The starting design was an antibody Fv set against strands and neighbouring loops of the PH domain of rat G protein-coupled receptor kinase 3. All structures and binding outcomes described here came from computational prediction, and none was measured.

Target sequence: DCIMHGYMLKLGNPFLTQWQRRYFYLFPNRLEWRGEGESRQNLLTMEQIMSVEETQIKDRKCILLRVKGGKQFVLQCESDPEFAQWLKELTCTFN

Starting design: VH: QVQLVQSGAEVKKPGASVKVSCKASGYLDVLDQFEWVRQAPRQGLEWMGEIAYDKGTARLNQKFKDRVTMTRDTSTSTVYMELSSLRSEDTAVYYCARYSPLDPNYYWGQGTLVTVSS VL: DIVMTQTPLSLSVTPGQPASISCRSSQSLDSGYEPDELYWYLHKPGQPPQLLIYEASNRFSGVPDRFSGSGSGTDFTLKISRVEAEDVGVYYCMQSLEDEKTFGGGTKVEIK

This is the structural model for those sequences.
Amino acid sequence: DCIMHGYMLKLGNPFLTQWQRRYFYLFPNRLEWRGEGESRQNLLTMEQIMSVEETQIKDRKCILLRVKGGKQFVLQCESDPEFAQWLKELTCTFN
Amino acid sequence: QVQLVQSGAEVKKPGASVKVSCKASGYLDVLDQFEWVRQAPRQGLEWMGEIAYDKGTARLNQKFKDRVTMTRDTSTSTVYMELSSLRSEDTAVYYCARYSPLDPNYYWGQGTLVTVSS
Amino acid sequence: DIVMTQTPLSLSVTPGQPASISCRSSQSLDSGYEPDELYWYLHKPGQPPQLLIYEASNRFSGVPDRFSGSGSGTDFTLKISRVEAEDVGVYYCMQSLEDEKTFGGGTKVEIK
């Protein structure tokens, strides 16, 4: 059962330094999105997520997911209402 | 632009400890992570661990977990790696490195030679 | 613990000729959410390591396009299309999939 879905900007690999628009699907056990090319699903399980945090980057509110292995996912929503909803749903789901 | 300056070379006896510092100049952000890599003479590179600058939490190579401690001091923008119970095989050049998702560059310190000899 | 095996241990290359270095991991480096967590470094004497390739195939900023990375899962390759004098050094693959990062044993590249 999909809890929530929509577009978010995902910060690329640290060495790319570009925001990438991705369509995300949040399920009870995982977060999914499609990469460029559309043929392959990317999947991050709730067990892999260590924390869901609010942070601010260049005066923009972002969701920071700290992931096992020292990985960091930075997400930016397209509006403040979407930010609040994504932060809430991700926080509730990973716990 | 970030620059990393490490503490100077050290000569230690077996059984002692060494604490190498890595001072960052320039802006550091909440996403900064610092790692330590060493190279012993005629050996390959060996990852020792990393520390999240904001949280101060470390992930350590299990080979060293009982002997290595990584810390940071946000007031001086400095990270530290301390290796205890030194052995001759710990003789190496120790490098710190910094990266962040917000910065396309990968910064390295100049290296610190630690020599362990009786 | 993920073991990284590089071959060959050394290469002696005529200037201008290609070079190829293989790296094999003991388990898949596919994280499921990012490109394979495989990195290539060049370490020259007296200098810190230099990142060449990140996530298997992406060239780091400033790295000449004669360097390319390929492969997935457990088998990865670094290619230098035309070796130049400044390419001399020891090349390392490194995995960053799990809680510990591990380097391969290194491949020494020199000009003959």

Numbering is sequential along each chain, and antibody residues are marked heavy or light. Heavy Leu31, Pro101 and Leu102 covered a largely hydrophobic patch formed by target Leu11, Ile57, Leu64, Gln72 and Val74. Beside it, heavy Asp54 and Lys55 made salt bridges with target Arg66 and Glu53, respectively. Light Tyr33 lay against target Trp33, Leu44 and Phe73, while residues of both chains surrounded target Phe15. Each step was compared with the template, the best design up to that point.

Step 1 was heavy Pro101Leu in CDR-H3, and predicted binding was much stronger. Proline had touched only target Leu11, whereas leucine also reached Asn13, Pro14 and Gln72, and heavy Gln33 settled against target Gln72. The longer hydrophobic side chain probably filled the space better, though freeing the backbone from proline may also have helped. This variant became the template.

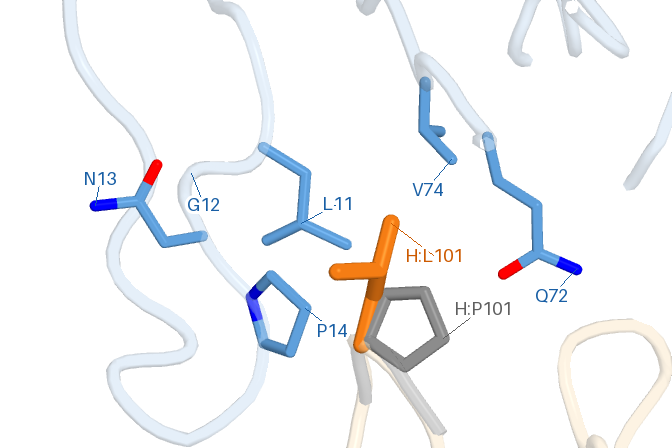
Heavy Pro101Leu, with the old side chain in gray, the new in orange, and target residues including Leu11, Asn13, Pro14 and Gln72 in blue. The close-ups each come from a single predicted structure, whose polar contacts are dashed; the text goes by what most predictions agree on, which may be fewer bonds.

In step 2, heavy Arg59Ser in CDR-H2 left predicted binding about unchanged. Arginine had rested on target Gly69 and Gly70 and hydrogen-bonded to the Gly69 backbone, while serine made no lasting contact. Those interactions seemed dispensable, or were offset by new ones elsewhere. The template stayed.

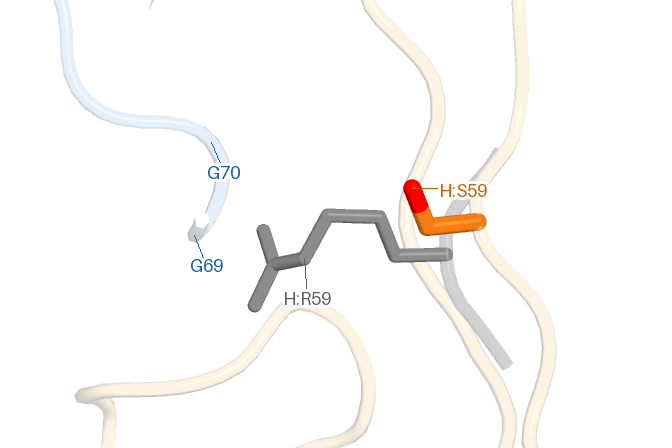
Heavy Arg59Ser beside target Gly69 and Gly70.

Step 3, light Asp99Gln in CDR-L3, was predicted to be tolerated, without gain. The hydrogen bond to the backbone of target Gly69 disappeared and nothing replaced it, suggesting that it had contributed little. The edit was not kept.

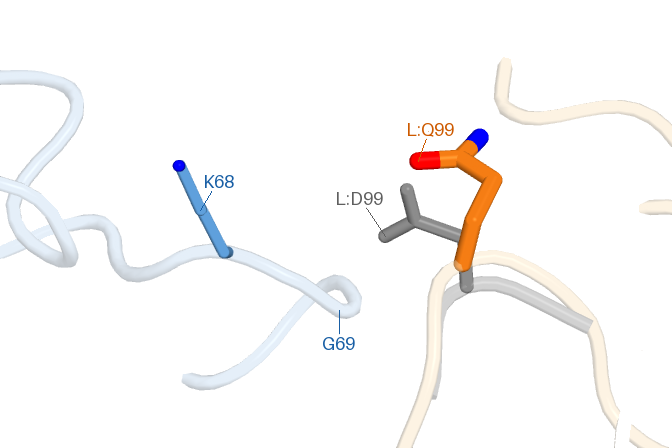
Light Asp99Gln near target Lys68 and Gly69.

Step 4 combined heavy Leu101Ala with light Tyr33Lys in CDR-L1 and was strongly disfavored by the calculation. The antibody could not be placed reliably, so no new contacts could be read. Alanine presumably gave up leucine's reach, and lysine brought a charge where an aromatic ring had met target Trp33, Leu44 and Phe73. The effects could not be separated, and both edits were dropped.

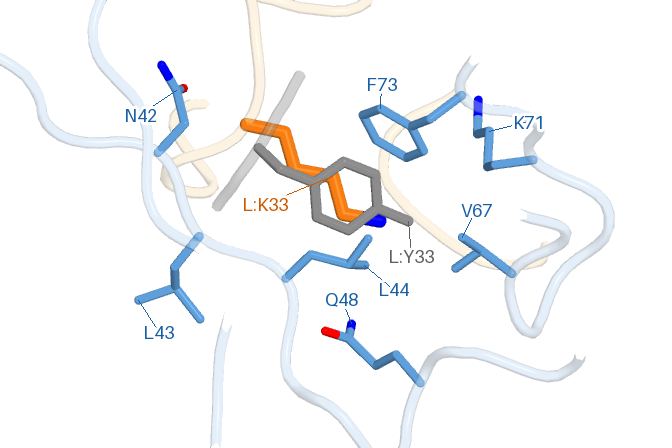
Light Tyr33Lys with target Leu43, Leu44, Val67 and Phe73.

Predicted binding was essentially unchanged by step 5, light Ser96Asn in CDR-L3. The backbone hydrogen bond to target Lys71 survived, but the side-chain bond was lost, as was the bond from light Asp99 to target Gly69. Neither appeared essential, and the template kept serine.

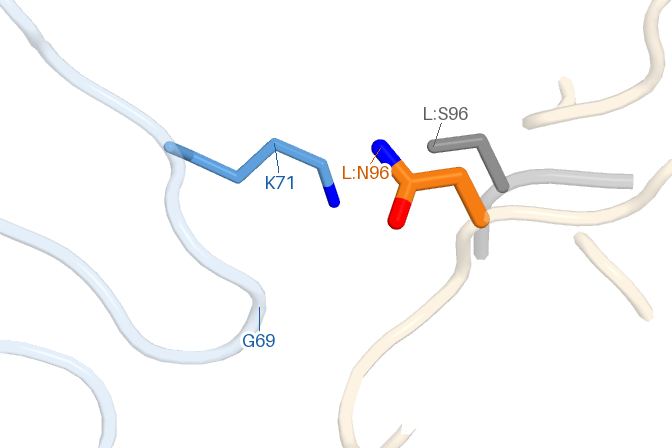
Light Ser96Asn beside target Gly69 and Lys71.

Step 6 paired light Ser31Pro and Glu34Gly in CDR-L1, and predicted binding improved. Serine had had no stable partner, whereas the proline backbone hydrogen-bonded to target Gln48. Glutamate had only grazed target Phe73, and glycine only grazed Asn42. Between them, light Tyr33 gained a backbone hydrogen bond with target Leu43 and contact with Val67, although heavy Leu101 left target Asn13 and Pro14. A rigid proline and a flexible glycine may together have seated the loop better. Both entered the template.

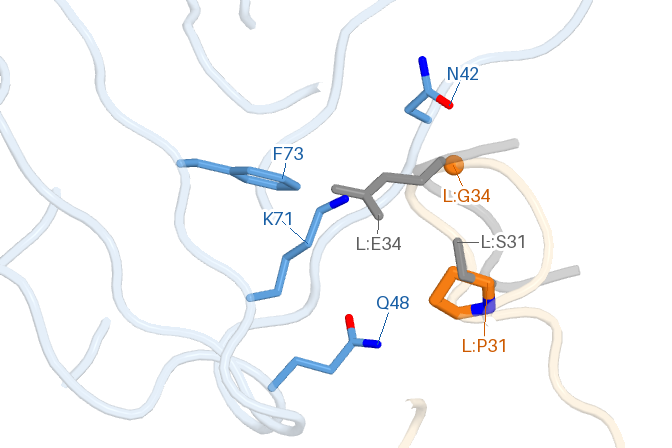
Light Ser31Pro and Glu34Gly with target Asn42, Gln48, Lys71 and Phe73.

With heavy Gln33Tyr in CDR-H1 and heavy Lys55Arg in CDR-H2, the step 7 variant was far less likely to bind, by the model. Tyrosine traded glutamine's hydrogen bond to the target Gly70 backbone for one to Arg66. Arginine kept the salt bridge to target Glu53 but pressed against the similarly charged Arg66. The light chain's newly gained backbone bonds to target Gln48 and Leu43 also vanished, so the bulkier pair may have shifted the whole fit. Neither edit was kept.

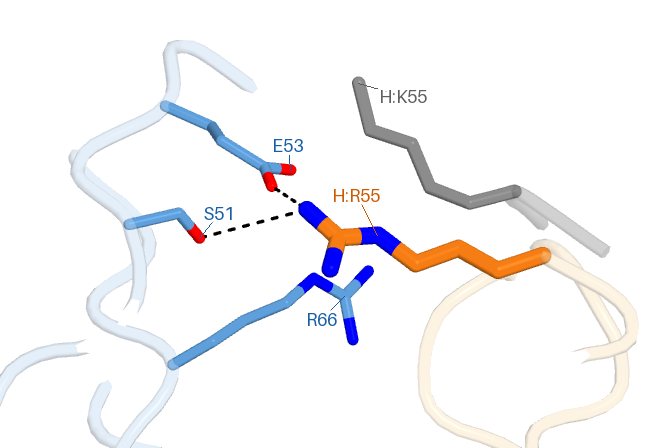
Heavy Lys55Arg near target Ser51, Glu53 and Arg66.

Step 8, heavy Lys55Leu with light Lys101Tyr in CDR-L3, reduced predicted binding. Leucine leaned on target Arg66 but could not form the Glu53 salt bridge. Tyrosine hydrogen-bonded to the backbone of target Gly69, which lysine had scarcely reached. Losing the salt bridge, along with the bond between light Tyr33 and target Leu43, plausibly outweighed that gain. The template stood.

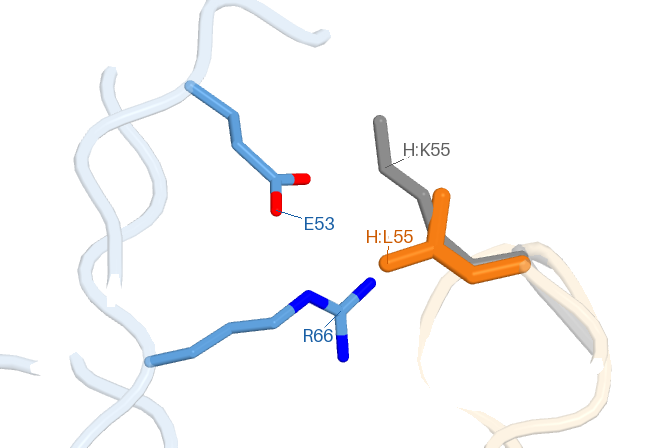
Heavy Lys55Leu beside target Glu53 and Arg66.

In step 9, light Phe60Tyr in CDR-L2 was predicted to be neutral. Either ring lay against target Phe15, and the added hydroxyl found no partner on the target. Phenylalanine was retained.

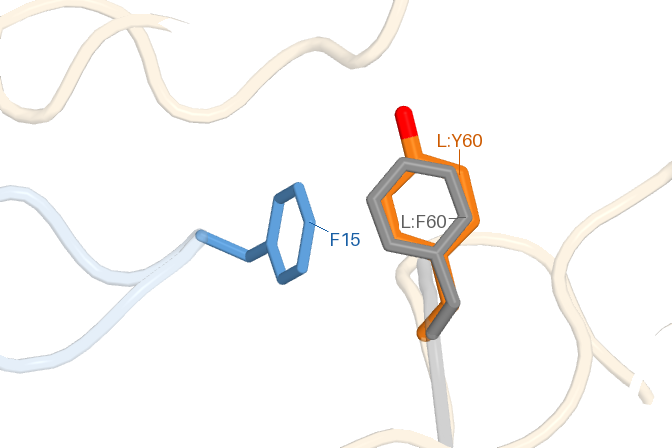
Light Phe60Tyr next to target Phe15.

Step 10 joined heavy Asp32Ser in CDR-H1 to light Lys101His and was favored by the calculation. Neither residue at heavy position 32 held a contact with the target. Histidine replaced lysine's glancing touch on target Gly69 with a hydrogen bond to its backbone, and heavy Gln33 gained one to target Gln72. These bonds may explain the gain, though neither edit was tested alone. Both were carried forward.

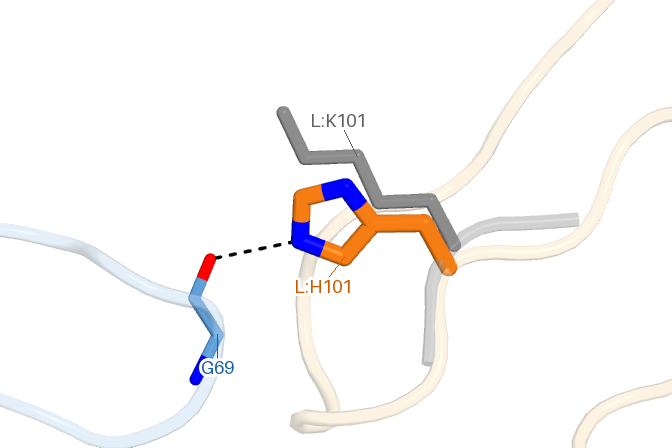
Light Lys101His beside target Gly69.

Predicted binding was much weaker after step 11, heavy Leu102Ser in CDR-H3 with light Gly32Val in CDR-L1. Leucine had covered target Leu11 and Ile57, while serine merely brushed Leu11 and Thr17. Valine preserved glycine's backbone bond with target Leu43 and added side-chain contact there. Lost hydrophobic cover was a plausible cause, but a branched residue could also have strained the light loop. The pair was discarded.

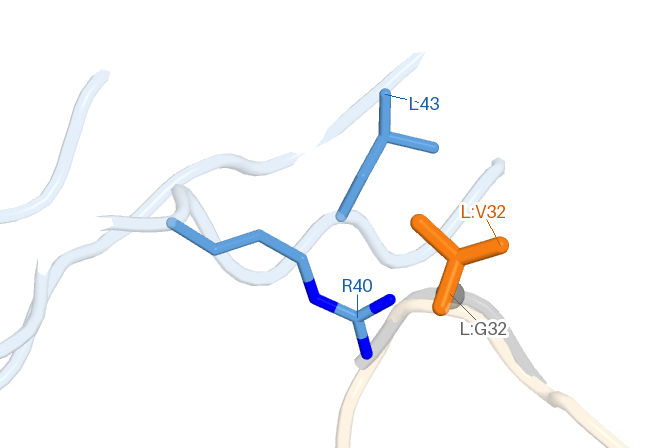
Light Gly32Val with target Arg40 and Leu43.

Step 12, heavy Pro104Trp in CDR-H3 with light Tyr54Ile in the framework, was predicted to be damaging. Tryptophan met target Pro14 in place of proline's partner Thr17, and isoleucine lost tyrosine's hold on target Pro14 and Phe15. Heavy Tyr99 also came away from those residues. The new ring apparently did not make up for the loosened fit around this loop, and the template was left alone.

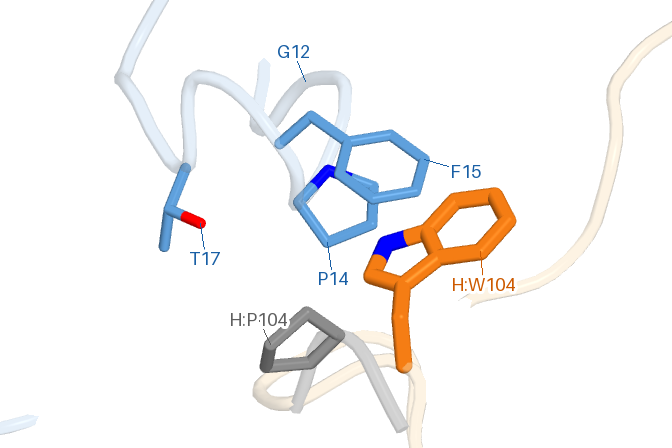
Heavy Pro104Trp near target Gly12, Pro14, Phe15 and Thr17.

Step 13 combined heavy Ser32Asp with heavy Lys55Arg, and predicted binding stayed about level. Aspartate, like serine, had no steady partner, and arginine again bridged to target Glu53 while lying close to Arg66. In hindsight, this pointed toward heavy Gln33Tyr as the problem in step 7 and light Lys101His as the help in step 10, although the paired edits left both readings uncertain. The template was retained.

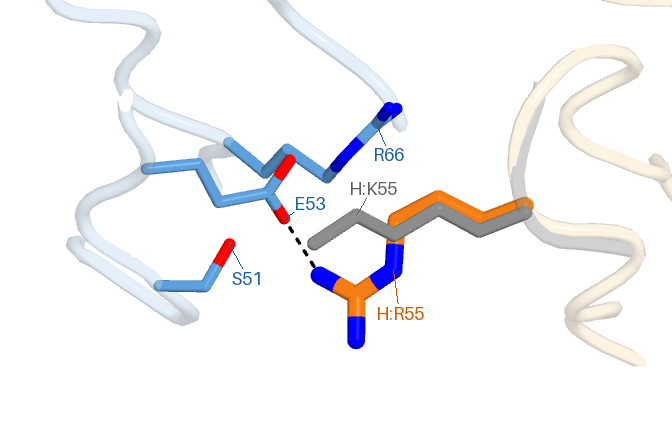
Heavy Lys55Arg with target Ser51, Glu53 and Arg66.

The calculation disfavored step 14, heavy Ser100Asn and Leu101Asn in CDR-H3. Heavy position 100 remained without a lasting contact. Heavy Asn101 still touched target Leu11, but exchanged leucine's packing against Gly12 and Gln72 for hydrogen bonds to Gln72, and heavy Leu102 left target Ile57. The new bonds may not have repaid the cost of burying a polar amide on a hydrophobic patch. Both edits were set aside.

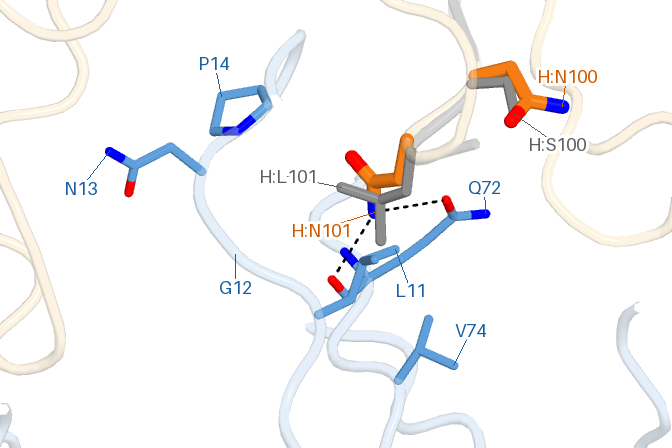
Heavy Ser100Asn and Leu101Asn near target Leu11, Gly12, Gln72 and Val74.

Step 15, heavy Leu31Lys in CDR-H1 with heavy Lys55Asn, sharply reduced predicted binding. Leucine had lain on target Leu64 and Val74, with its backbone bonded to Gln72. Lysine kept only the Leu64 contact and brought positive charge close to target Arg66. Asparagine lost the salt bridge to target Glu53, and heavy Gln33 let go of target Gly70. Poorer packing and poorer charge matching probably acted together, and neither edit was adopted.

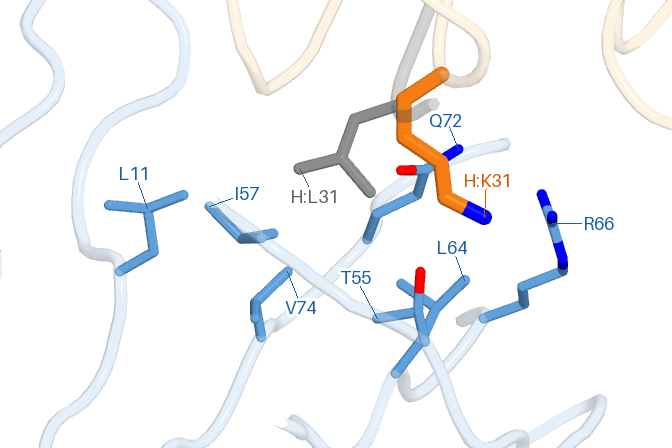
Heavy Leu31Lys among target Leu64, Arg66, Gln72 and Val74.

In step 16, heavy Tyr99Lys and Tyr106Leu in CDR-H3 were predicted to be tolerated, with no clear benefit. Lysine gave up tyrosine's contacts with target Pro14 and Phe15, whereas leucine still lay against Phe15. The remaining nonpolar cover of that ring seemed sufficient. The template did not change.

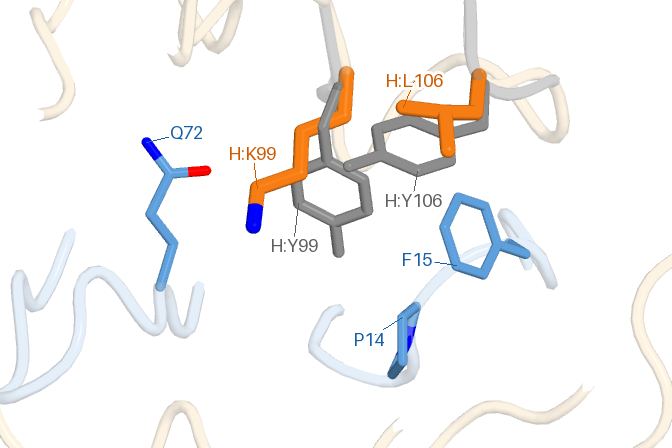
Heavy Tyr99Lys and Tyr106Leu with target Pro14, Phe15 and Gln72.

The best design was the template from step 10, with much stronger predicted binding than the start and a confidently modelled interface. It carried heavy Asp32Ser and Pro101Leu, and light Ser31Pro, Glu34Gly and Lys101His.

Final design: VH: QVQLVQSGAEVKKPGASVKVSCKASGYLDVLSQFEWVRQAPRQGLEWMGEIAYDKGTARLNQKFKDRVTMTRDTSTSTVYMELSSLRSEDTAVYYCARYSLLDPNYYWGQGTLVTVSS VL: DIVMTQTPLSLSVTPGQPASISCRSSQSLDPGYGPDELYWYLHKPGQPPQLLIYEASNRFSGVPDRFSGSGSGTDFTLKISRVEAEDVGVYYCMQSLEDEHTFGGGTKVEIK

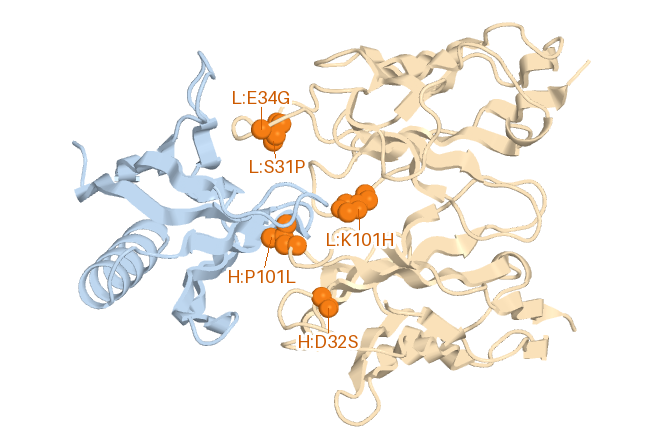
The whole final complex, with the target in pale blue, the binder in pale orange and side chains that differ from the start as orange spheres.

Overall, the predictions favored hydrophobic side chains at heavy positions 31, 101 and 102, covering target Leu11, Ile57, Leu64 and Val74, with heavy Leu101 the only one supported by an isolated edit. They also favored an aromatic light Tyr33 against target Trp33, Leu44 and Phe73, in a loop whose proline and glycines accompanied backbone bonds to target Leu43 and Gln48. The preferred polar residues were heavy Gln33 by target Gly70 and Gln72, a positive side chain at heavy 55 facing target Glu53, and light His101 by target Gly69. Nonpolar cover of target Pro14 and Phe15, including light Tyr54, appeared worth keeping, while heavy 59, 99 and 106 and light 60, 96 and 99 accepted the substitutions tried. Judging from paired edits, the predictions argued against small, polar or charged replacements at the hydrophobic anchors, bulky rings at heavy 33 or 104, and loss of the salt bridge to target Glu53.